Interviewer: A phenylalanine on a target helix lies in the middle of this site on MraZ, a bacterial transcriptional regulator. Before we get to it, here are the sequences.

Target: MGKSGKTDVTVFRGSFEHTIDEKGRVSIPAKFREIVLGMQDDRLVVTKFILNSHRCLDVYPQAEWERFEQELTKKPRFDEDFLKMENFYLSNAHECLVDRQGRILLPTMLREYAGLKKDVMFTSALGKFRIWDKETWQRYEEESERDLAQNPRLFNSLNV

Starting binder: SLLEFAKELLEEAKSQGIKESIEELEDRIKELEEMEEEGEESEEAYSELIFILSIIEAFLSYVEVEKQ

Designer: That is the target's Phe68, part of a hydrophobic patch edged with charged residues, and the binder lays its third helix across it. All structures and outcomes here are model predictions, so experiments might show something different. Each step mutates the binder and is compared with the working design, the best one so far.

Interviewer: We begin with leucine 2 to methionine, serine 47 to leucine and alanine 58 to arginine.

Designer: Leu2 grazes the target's Leu126, Ser47 hydrogen-bonds to its Arg67, and Ala58 nestles against its Phe68, Met85 and Tyr89. By the model, the variant is far less likely to bind, and it has no reliable pose. A long, charged arginine in that hydrophobic spot is my suspect, though it isn't tested alone.

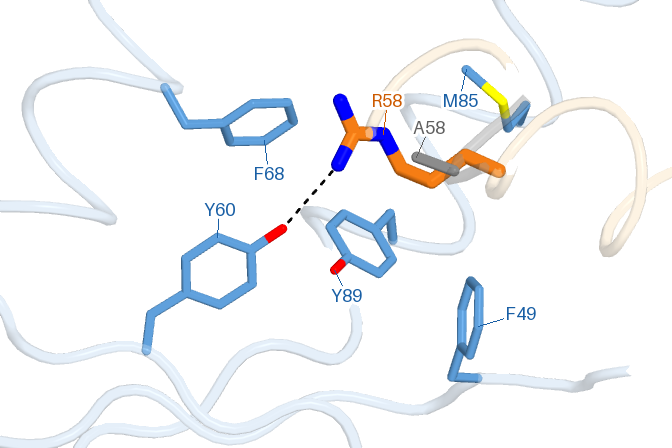
Alanine 58 to arginine near the target's Phe68, Met85 and Tyr89, with the old side chain gray, the new one orange and target residues blue. Each close-up shows one of several predicted models, with close polar atoms joined by dashes; only those that persist from model to model count as bonds in the text.

Interviewer: What about isoleucine 18 to glutamate, glutamate 43 to tyrosine and glutamate 57 to tyrosine?

Designer: Ile18 brushes the target's Asp81, and Glu43 lies against its Thr7, Asp8 and Val9. Glu57 rests on the target's Phe49 and forms salt bridges with Lys128 and Arg130. Predicted binding becomes much less likely, with no dependable placement. An acid beside Asp81 or a ring at 57 could be responsible.

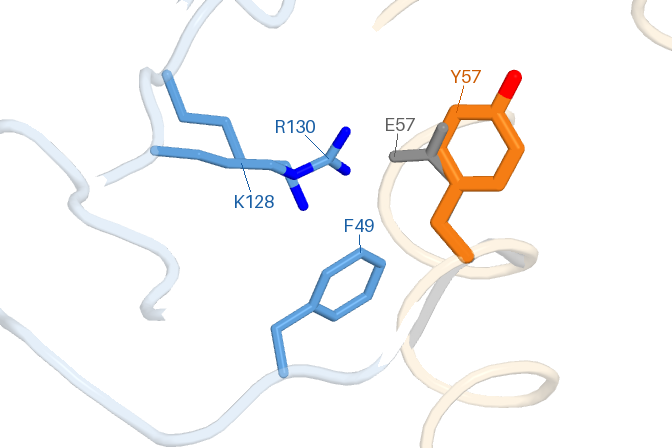
Glutamate 57 to tyrosine, laid onto the earlier pose, with the target's Phe49, Lys128 and Arg130.

Interviewer: And glutamate 48 to tyrosine?

Designer: Glu48, on the third helix, forms a salt bridge with the target's Arg67. This mutation alone makes binding far less likely in the model. No convincing pose emerges, so I can only infer that a bulky, neutral ring suits this charged edge poorly.

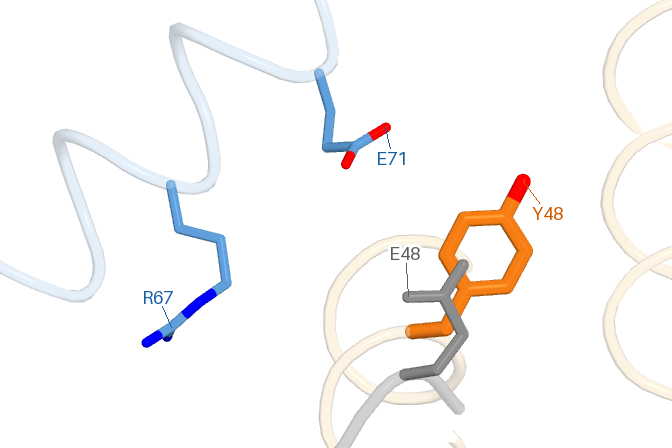
Glutamate 48 to tyrosine beside the target's Arg67 and Glu71.

Interviewer: Suppose glutamate 43 to tyrosine comes alone.

Designer: Glu43 lies along the target's N-terminal loop, near the like charge of Asp8. The model finds binding about as likely as before, so we keep the starting design. Tyrosine still touches Asp8 and Val9, and removing the repulsion brings no evident benefit, perhaps because this spot is peripheral.

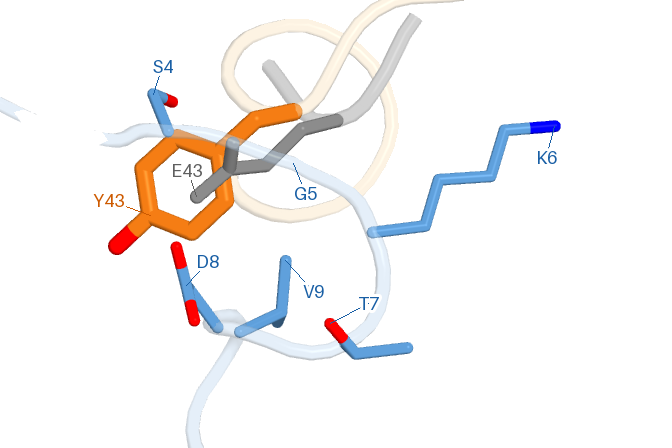
Glutamate 43 to tyrosine along the target's Ser4 to Val9.

Interviewer: Next come serine 47 to glycine, glutamate 48 to serine and tyrosine 62 to phenylalanine.

Designer: Ser47 and Glu48 both engage the target's Arg67, while Tyr62 leans on its Lys84 and Met85. This version is less likely to bind, by the model, and its position is uncertain. Glycine may loosen the helix, but I can't separate the mutations' effects.

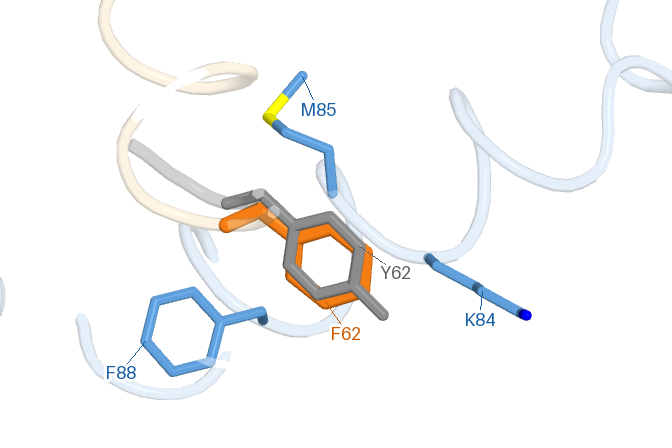
Tyrosine 62 to phenylalanine near the target's Lys84, Met85 and Phe88.

Interviewer: How about arginine 28 to histidine, isoleucine 50 to alanine and glutamine 68 to aspartate?

Designer: Arg28, on the second helix, pairs with the target's Glu71. The binder's Ile50 meets the target's Leu126, and its terminal Gln68 meets the target's own Ile50. The predicted chance of binding falls, and no pose is trustworthy. Alanine may leave Leu126 poorly covered, though any of these mutations could contribute.

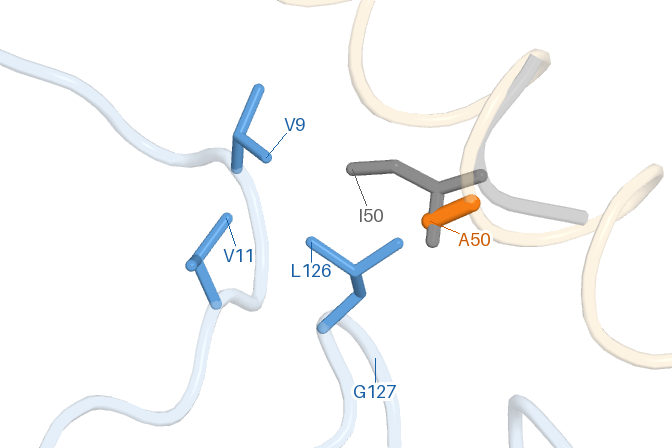
Isoleucine 50 to alanine with the target's Val9, Val11, Leu126 and Gly127.

Interviewer: What happens with serine 54 to asparagine?

Designer: Ser54, midway along the third helix, hardly reaches the target's Tyr60, Phe68 and Lys128. The model rates the mutant more likely to bind, and it becomes the working design. Asparagine sits against those same residues, probably filling space that serine leaves empty. The binder's first helix also gains contacts.

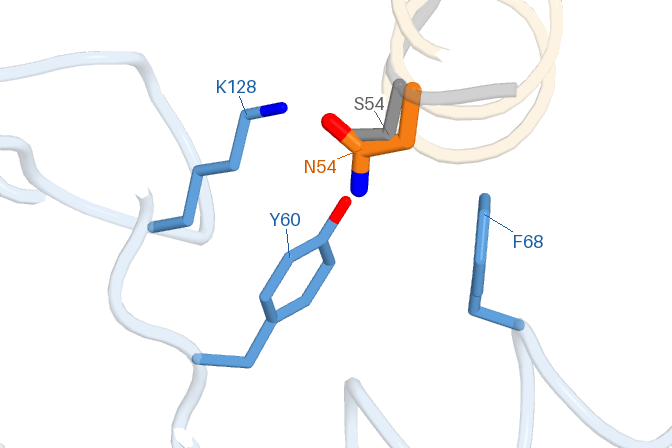
Serine 54 to asparagine among the target's Tyr60, Phe68 and Lys128.

Interviewer: Take serine 21 to asparagine, glutamate 43 to valine and serine 47 to phenylalanine.

Designer: Ser21, in a loop, hydrogen-bonds to the target's Asp79 and, through backbone, to Lys75. Glu43 now hydrogen-bonds to the backbone of the target's Asp8 and Val9, while Ser47 skims Val9 and Arg67. Binding is far less likely, the model says, and it cannot place the binder confidently. Crowding at 47 or a disturbed loop might explain that.

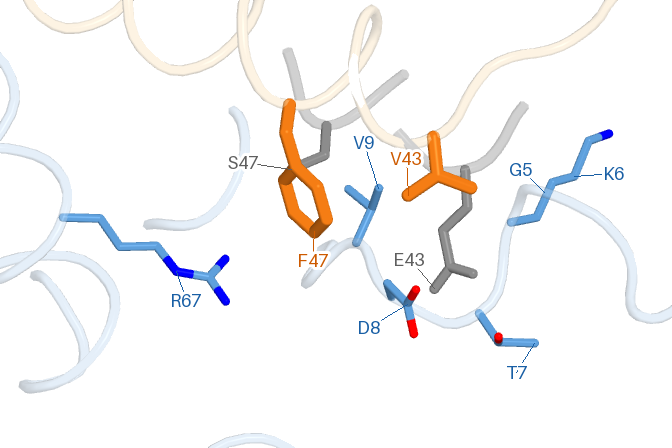
Glutamate 43 to valine and serine 47 to phenylalanine near the target's Asp8, Val9 and Arg67.

Interviewer: And arginine 28 to tyrosine, glutamate 43 to arginine and asparagine 54 to phenylalanine?

Designer: Arg28 pairs with the target's Glu71, Glu43 follows its N-terminal loop, and Asn54 meets its Tyr60, Phe68 and Lys128. The modelled likelihood of binding is about the same, so the working design stands. Tyr28 has no stable partner, Arg43 touches Thr7, and Phe54 keeps asparagine's neighbors while adding Leu126. Gains and losses may cancel.

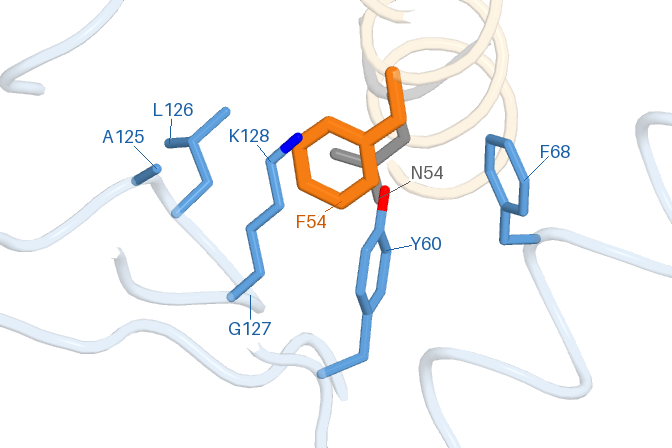
Asparagine 54 to phenylalanine with the target's Tyr60, Phe68, Leu126 and Lys128.

Interviewer: Now serine 1 to aspartate, serine 21 to threonine and isoleucine 50 to asparagine.

Designer: Ser1 has no consistent contact, Ser21 bonds to the target's Lys75 and Asp79, and Ile50 covers its Leu126. Together they leave the binder less likely to bind, by the model. Asp1 stays free, Thr21 loses the hydrogen bonds, and Asn50 only grazes Leu126 and nearby residues. Either loosened contact could account for the drop.

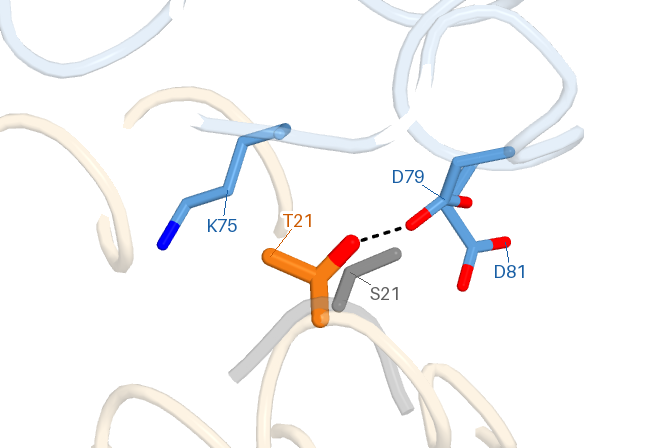
Serine 21 to threonine near the target's Lys75, Asp79 and Asp81.

Interviewer: What does glutamate 57 to leucine do?

Designer: Glu57 lies on the target's Phe49 and pairs with its Lys128 and Arg130. With leucine, the model considers binding less likely. The Phe49 contact survives, but the salt bridges go. I infer that a purely hydrophobic side chain is a poor match for this partly polar surface.

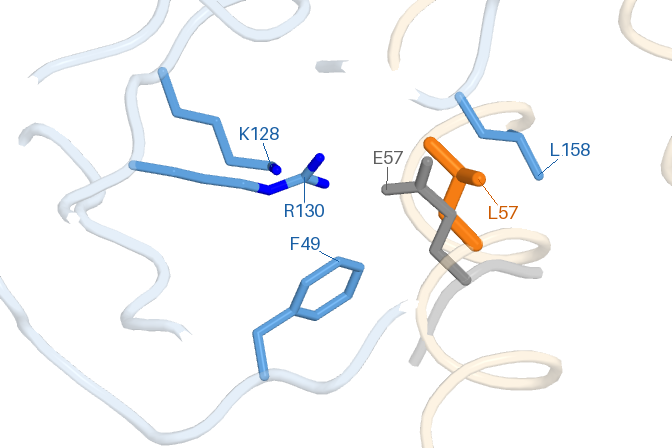
Glutamate 57 to leucine with the target's Phe49, Lys128 and Arg130.

Interviewer: And tyrosine 62 to alanine?

Designer: Tyr62, late in the third helix, presses on the target's Lys84 and Met85. The mutant is far more likely to bind, by the model, and takes over as the working design. Alanine keeps those contacts and adds Phe88, while the binder's Ile18 settles on the target's Asp81. The ring probably holds the helices apart, whereas a methyl group lets them close up and favors helix formation too.

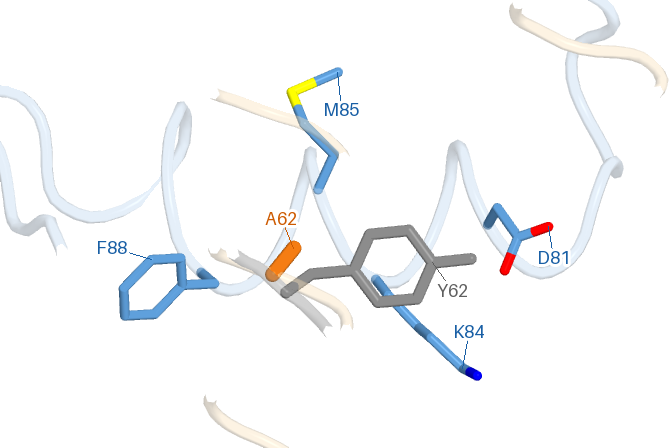
Tyrosine 62 to alanine beside the target's Lys84, Met85 and Phe88.

Interviewer: Consider glutamate 8 to arginine, serine 61 to phenylalanine and glutamine 68 to serine.

Designer: Glu8 hydrogen-bonds to the target's Ser157, Ser61 sits on its Phe49, and Gln68 touches its Ile50 and bonds to Arg55. The prediction swings to much less likely binding, without a credible pose. Phenylalanine may be too large for the space at 61, although it isn't isolated here.

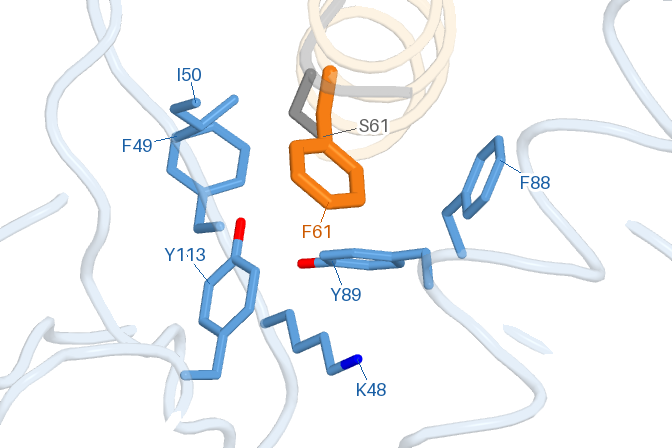
Serine 61 to phenylalanine near the target's Phe49, Ile50, Phe88 and Tyr89.

Interviewer: What of serine 1 to methionine, glutamate 43 to arginine and glutamate 57 to isoleucine?

Designer: Ser1 and Glu43 lightly touch opposite ends of the target chain, while Glu57 holds its salt bridges to the target's Lys128 and Arg130. By the model, binding is far less likely, and the pose is unresolved. I suspect isoleucine, since leucine there also hurts, but the other mutations may share the blame.

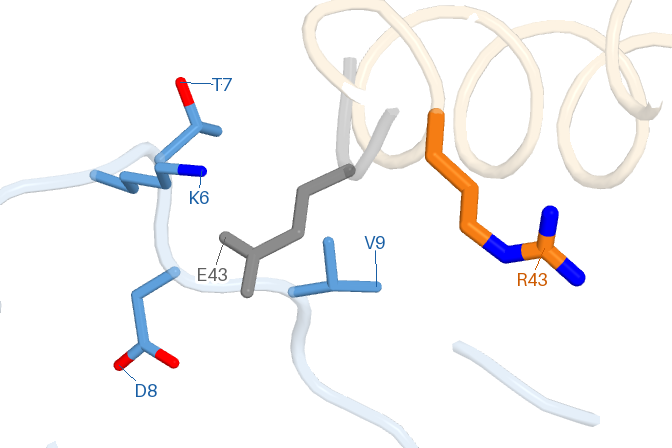
Glutamate 43 to arginine, laid onto the earlier pose, with the target's Lys6 to Val9.

Interviewer: Then there's arginine 28 to leucine.

Designer: Arg28 forms a salt bridge with the target's Glu71. The model makes this mutant far less likely to bind. Leucine finds no lasting partner, and the binder's Ser21 loses its bonds to Lys75 and Asp79. The variant with tyrosine at 28 also lacks the bridge yet holds level, so that loss alone is an incomplete explanation. Perhaps leucine shifts the neighboring loop.

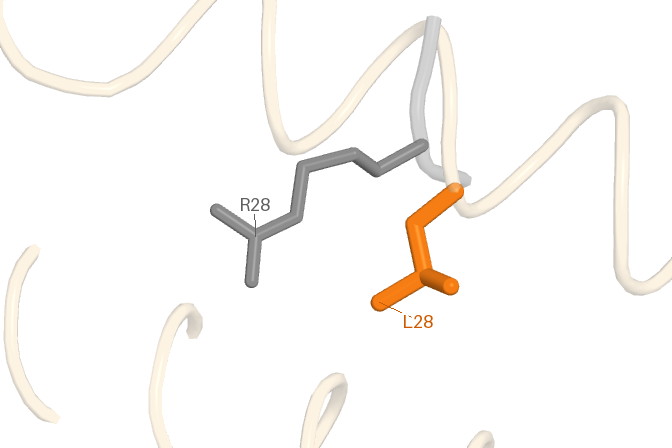
Arginine 28 to leucine, with the old binder laid onto the new pose and no target residue near enough to draw.

Interviewer: How about glutamate 24 to aspartate, phenylalanine 51 to threonine and serine 61 to alanine?

Designer: Glu24 pairs with the target's Lys75 near its Glu71, Phe51 spreads over its Arg67, Phe68 and Glu71, and Ser61 meets its Phe49. This combination is more likely to bind, by the model, and is our new working design. Asp24 and Ala61 keep their partners. Thr51 touches Arg67 and hydrogen-bonds to the target's Glu64, as Asn54 now does too. The binder's Arg28 and Glu48 lose their salt bridges, so those are evidently dispensable here. Smaller side chains may seat the helix better, but no single mutation can take the credit.

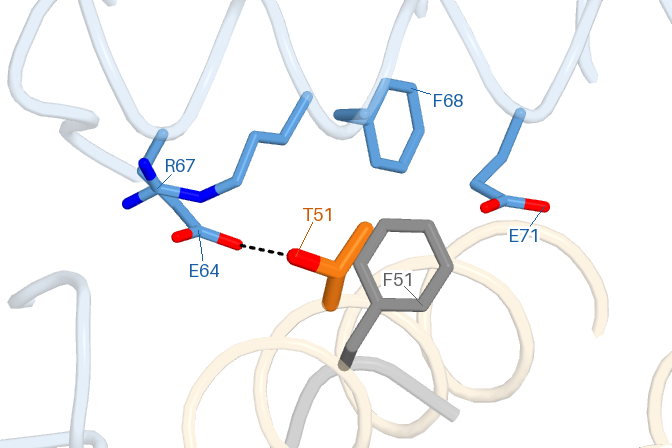
Phenylalanine 51 to threonine with the target's Glu64, Arg67, Phe68 and Glu71.

Interviewer: What about glutamate 57 to arginine?

Designer: That reverses the charge facing the target's Lys128 and Arg130. Predicted binding is about as likely as before, and glutamate stays. Arginine lies on the target's Phe49 and Leu51 and hydrogen-bonds to the backbone of Val160, despite nearby Arg130. Those contacts may offset the lost salt bridges, suggesting that a long side chain with a polar tip matters more than the sign of its charge.

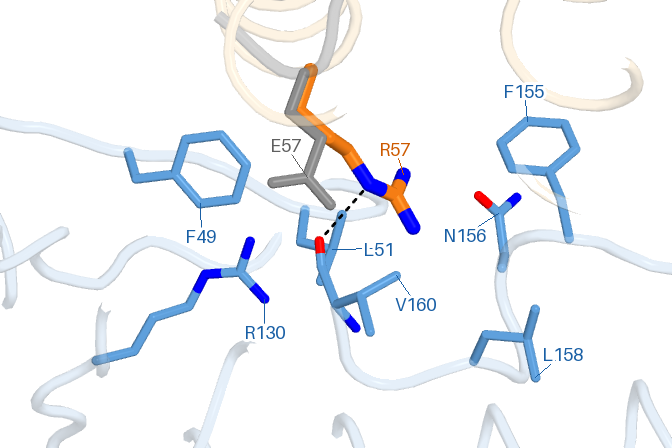
Glutamate 57 to arginine with the target's Phe49, Leu51, Arg130 and Val160.

Interviewer: And asparagine 54 to tyrosine?

Designer: Asn54 contacts the target's Tyr60, Phe68 and Lys128 and bonds to its Glu64. The model sees little change in the likelihood of binding, so asparagine remains. Tyrosine keeps the packing and hydrogen-bonds to the backbone of the target's Ala125, Gly127 and Lys128, but the bonds from 51 and 54 to Glu64 disappear. It looks like an even trade.

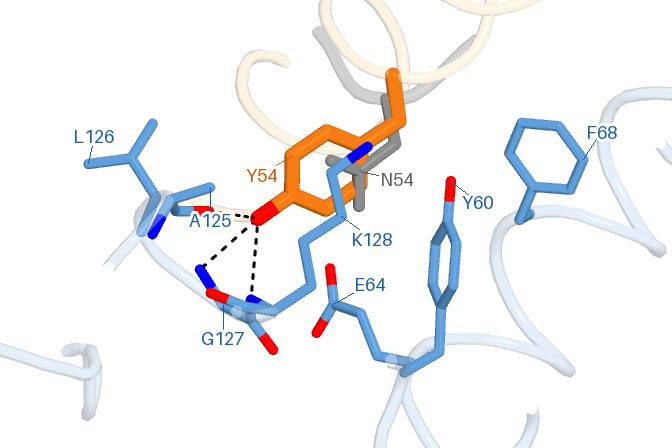
Asparagine 54 to tyrosine with the target's Tyr60, Glu64, Phe68 and Ala125 to Lys128.

Interviewer: Which design is best overall?

Designer: The one carrying Asp24, Thr51, Asn54, Ala61 and Ala62. By the model it is far more likely to bind than the start, and its interface is confidently predicted.

Final binder: SLLEFAKELLEEAKSQGIKESIEDLEDRIKELEEMEEEGEESEEAYSELITILNIIEAFLAAVEVEKQ

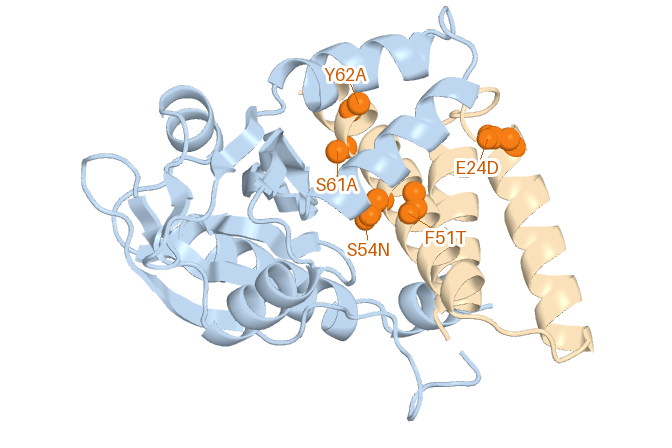
The final complex, with the target pale blue, the binder pale orange and side chains that differ from the start as orange spheres.

Interviewer: So what does this target want from a binder?

Designer: The predictions favor a closely seated helix. The binder's Ile55, Ala58 and Phe59 cover the hydrophobic patch around the target's Phe68, Phe82, Met85 and Tyr89, with Val65 on Phe88. Alanine at 62 gives the clearest gain, and small residues at 58 and 61 appear to suit the fit. Position 54 prefers something larger than serine, with asparagine sufficient and rings tolerated. Threonine at 51, though never tested alone, offers a hydrogen bond to the target's Glu64.

Around that core, they favor glutamate or arginine at 57 and a loop that keeps Ser21 bonded to the target's Lys75 and Asp79, while position 43 seems permissive. They argue against leucine at 28 or 57, tyrosine at 48 or 62 and, more tentatively, bulky residues at 47, 58 and 61.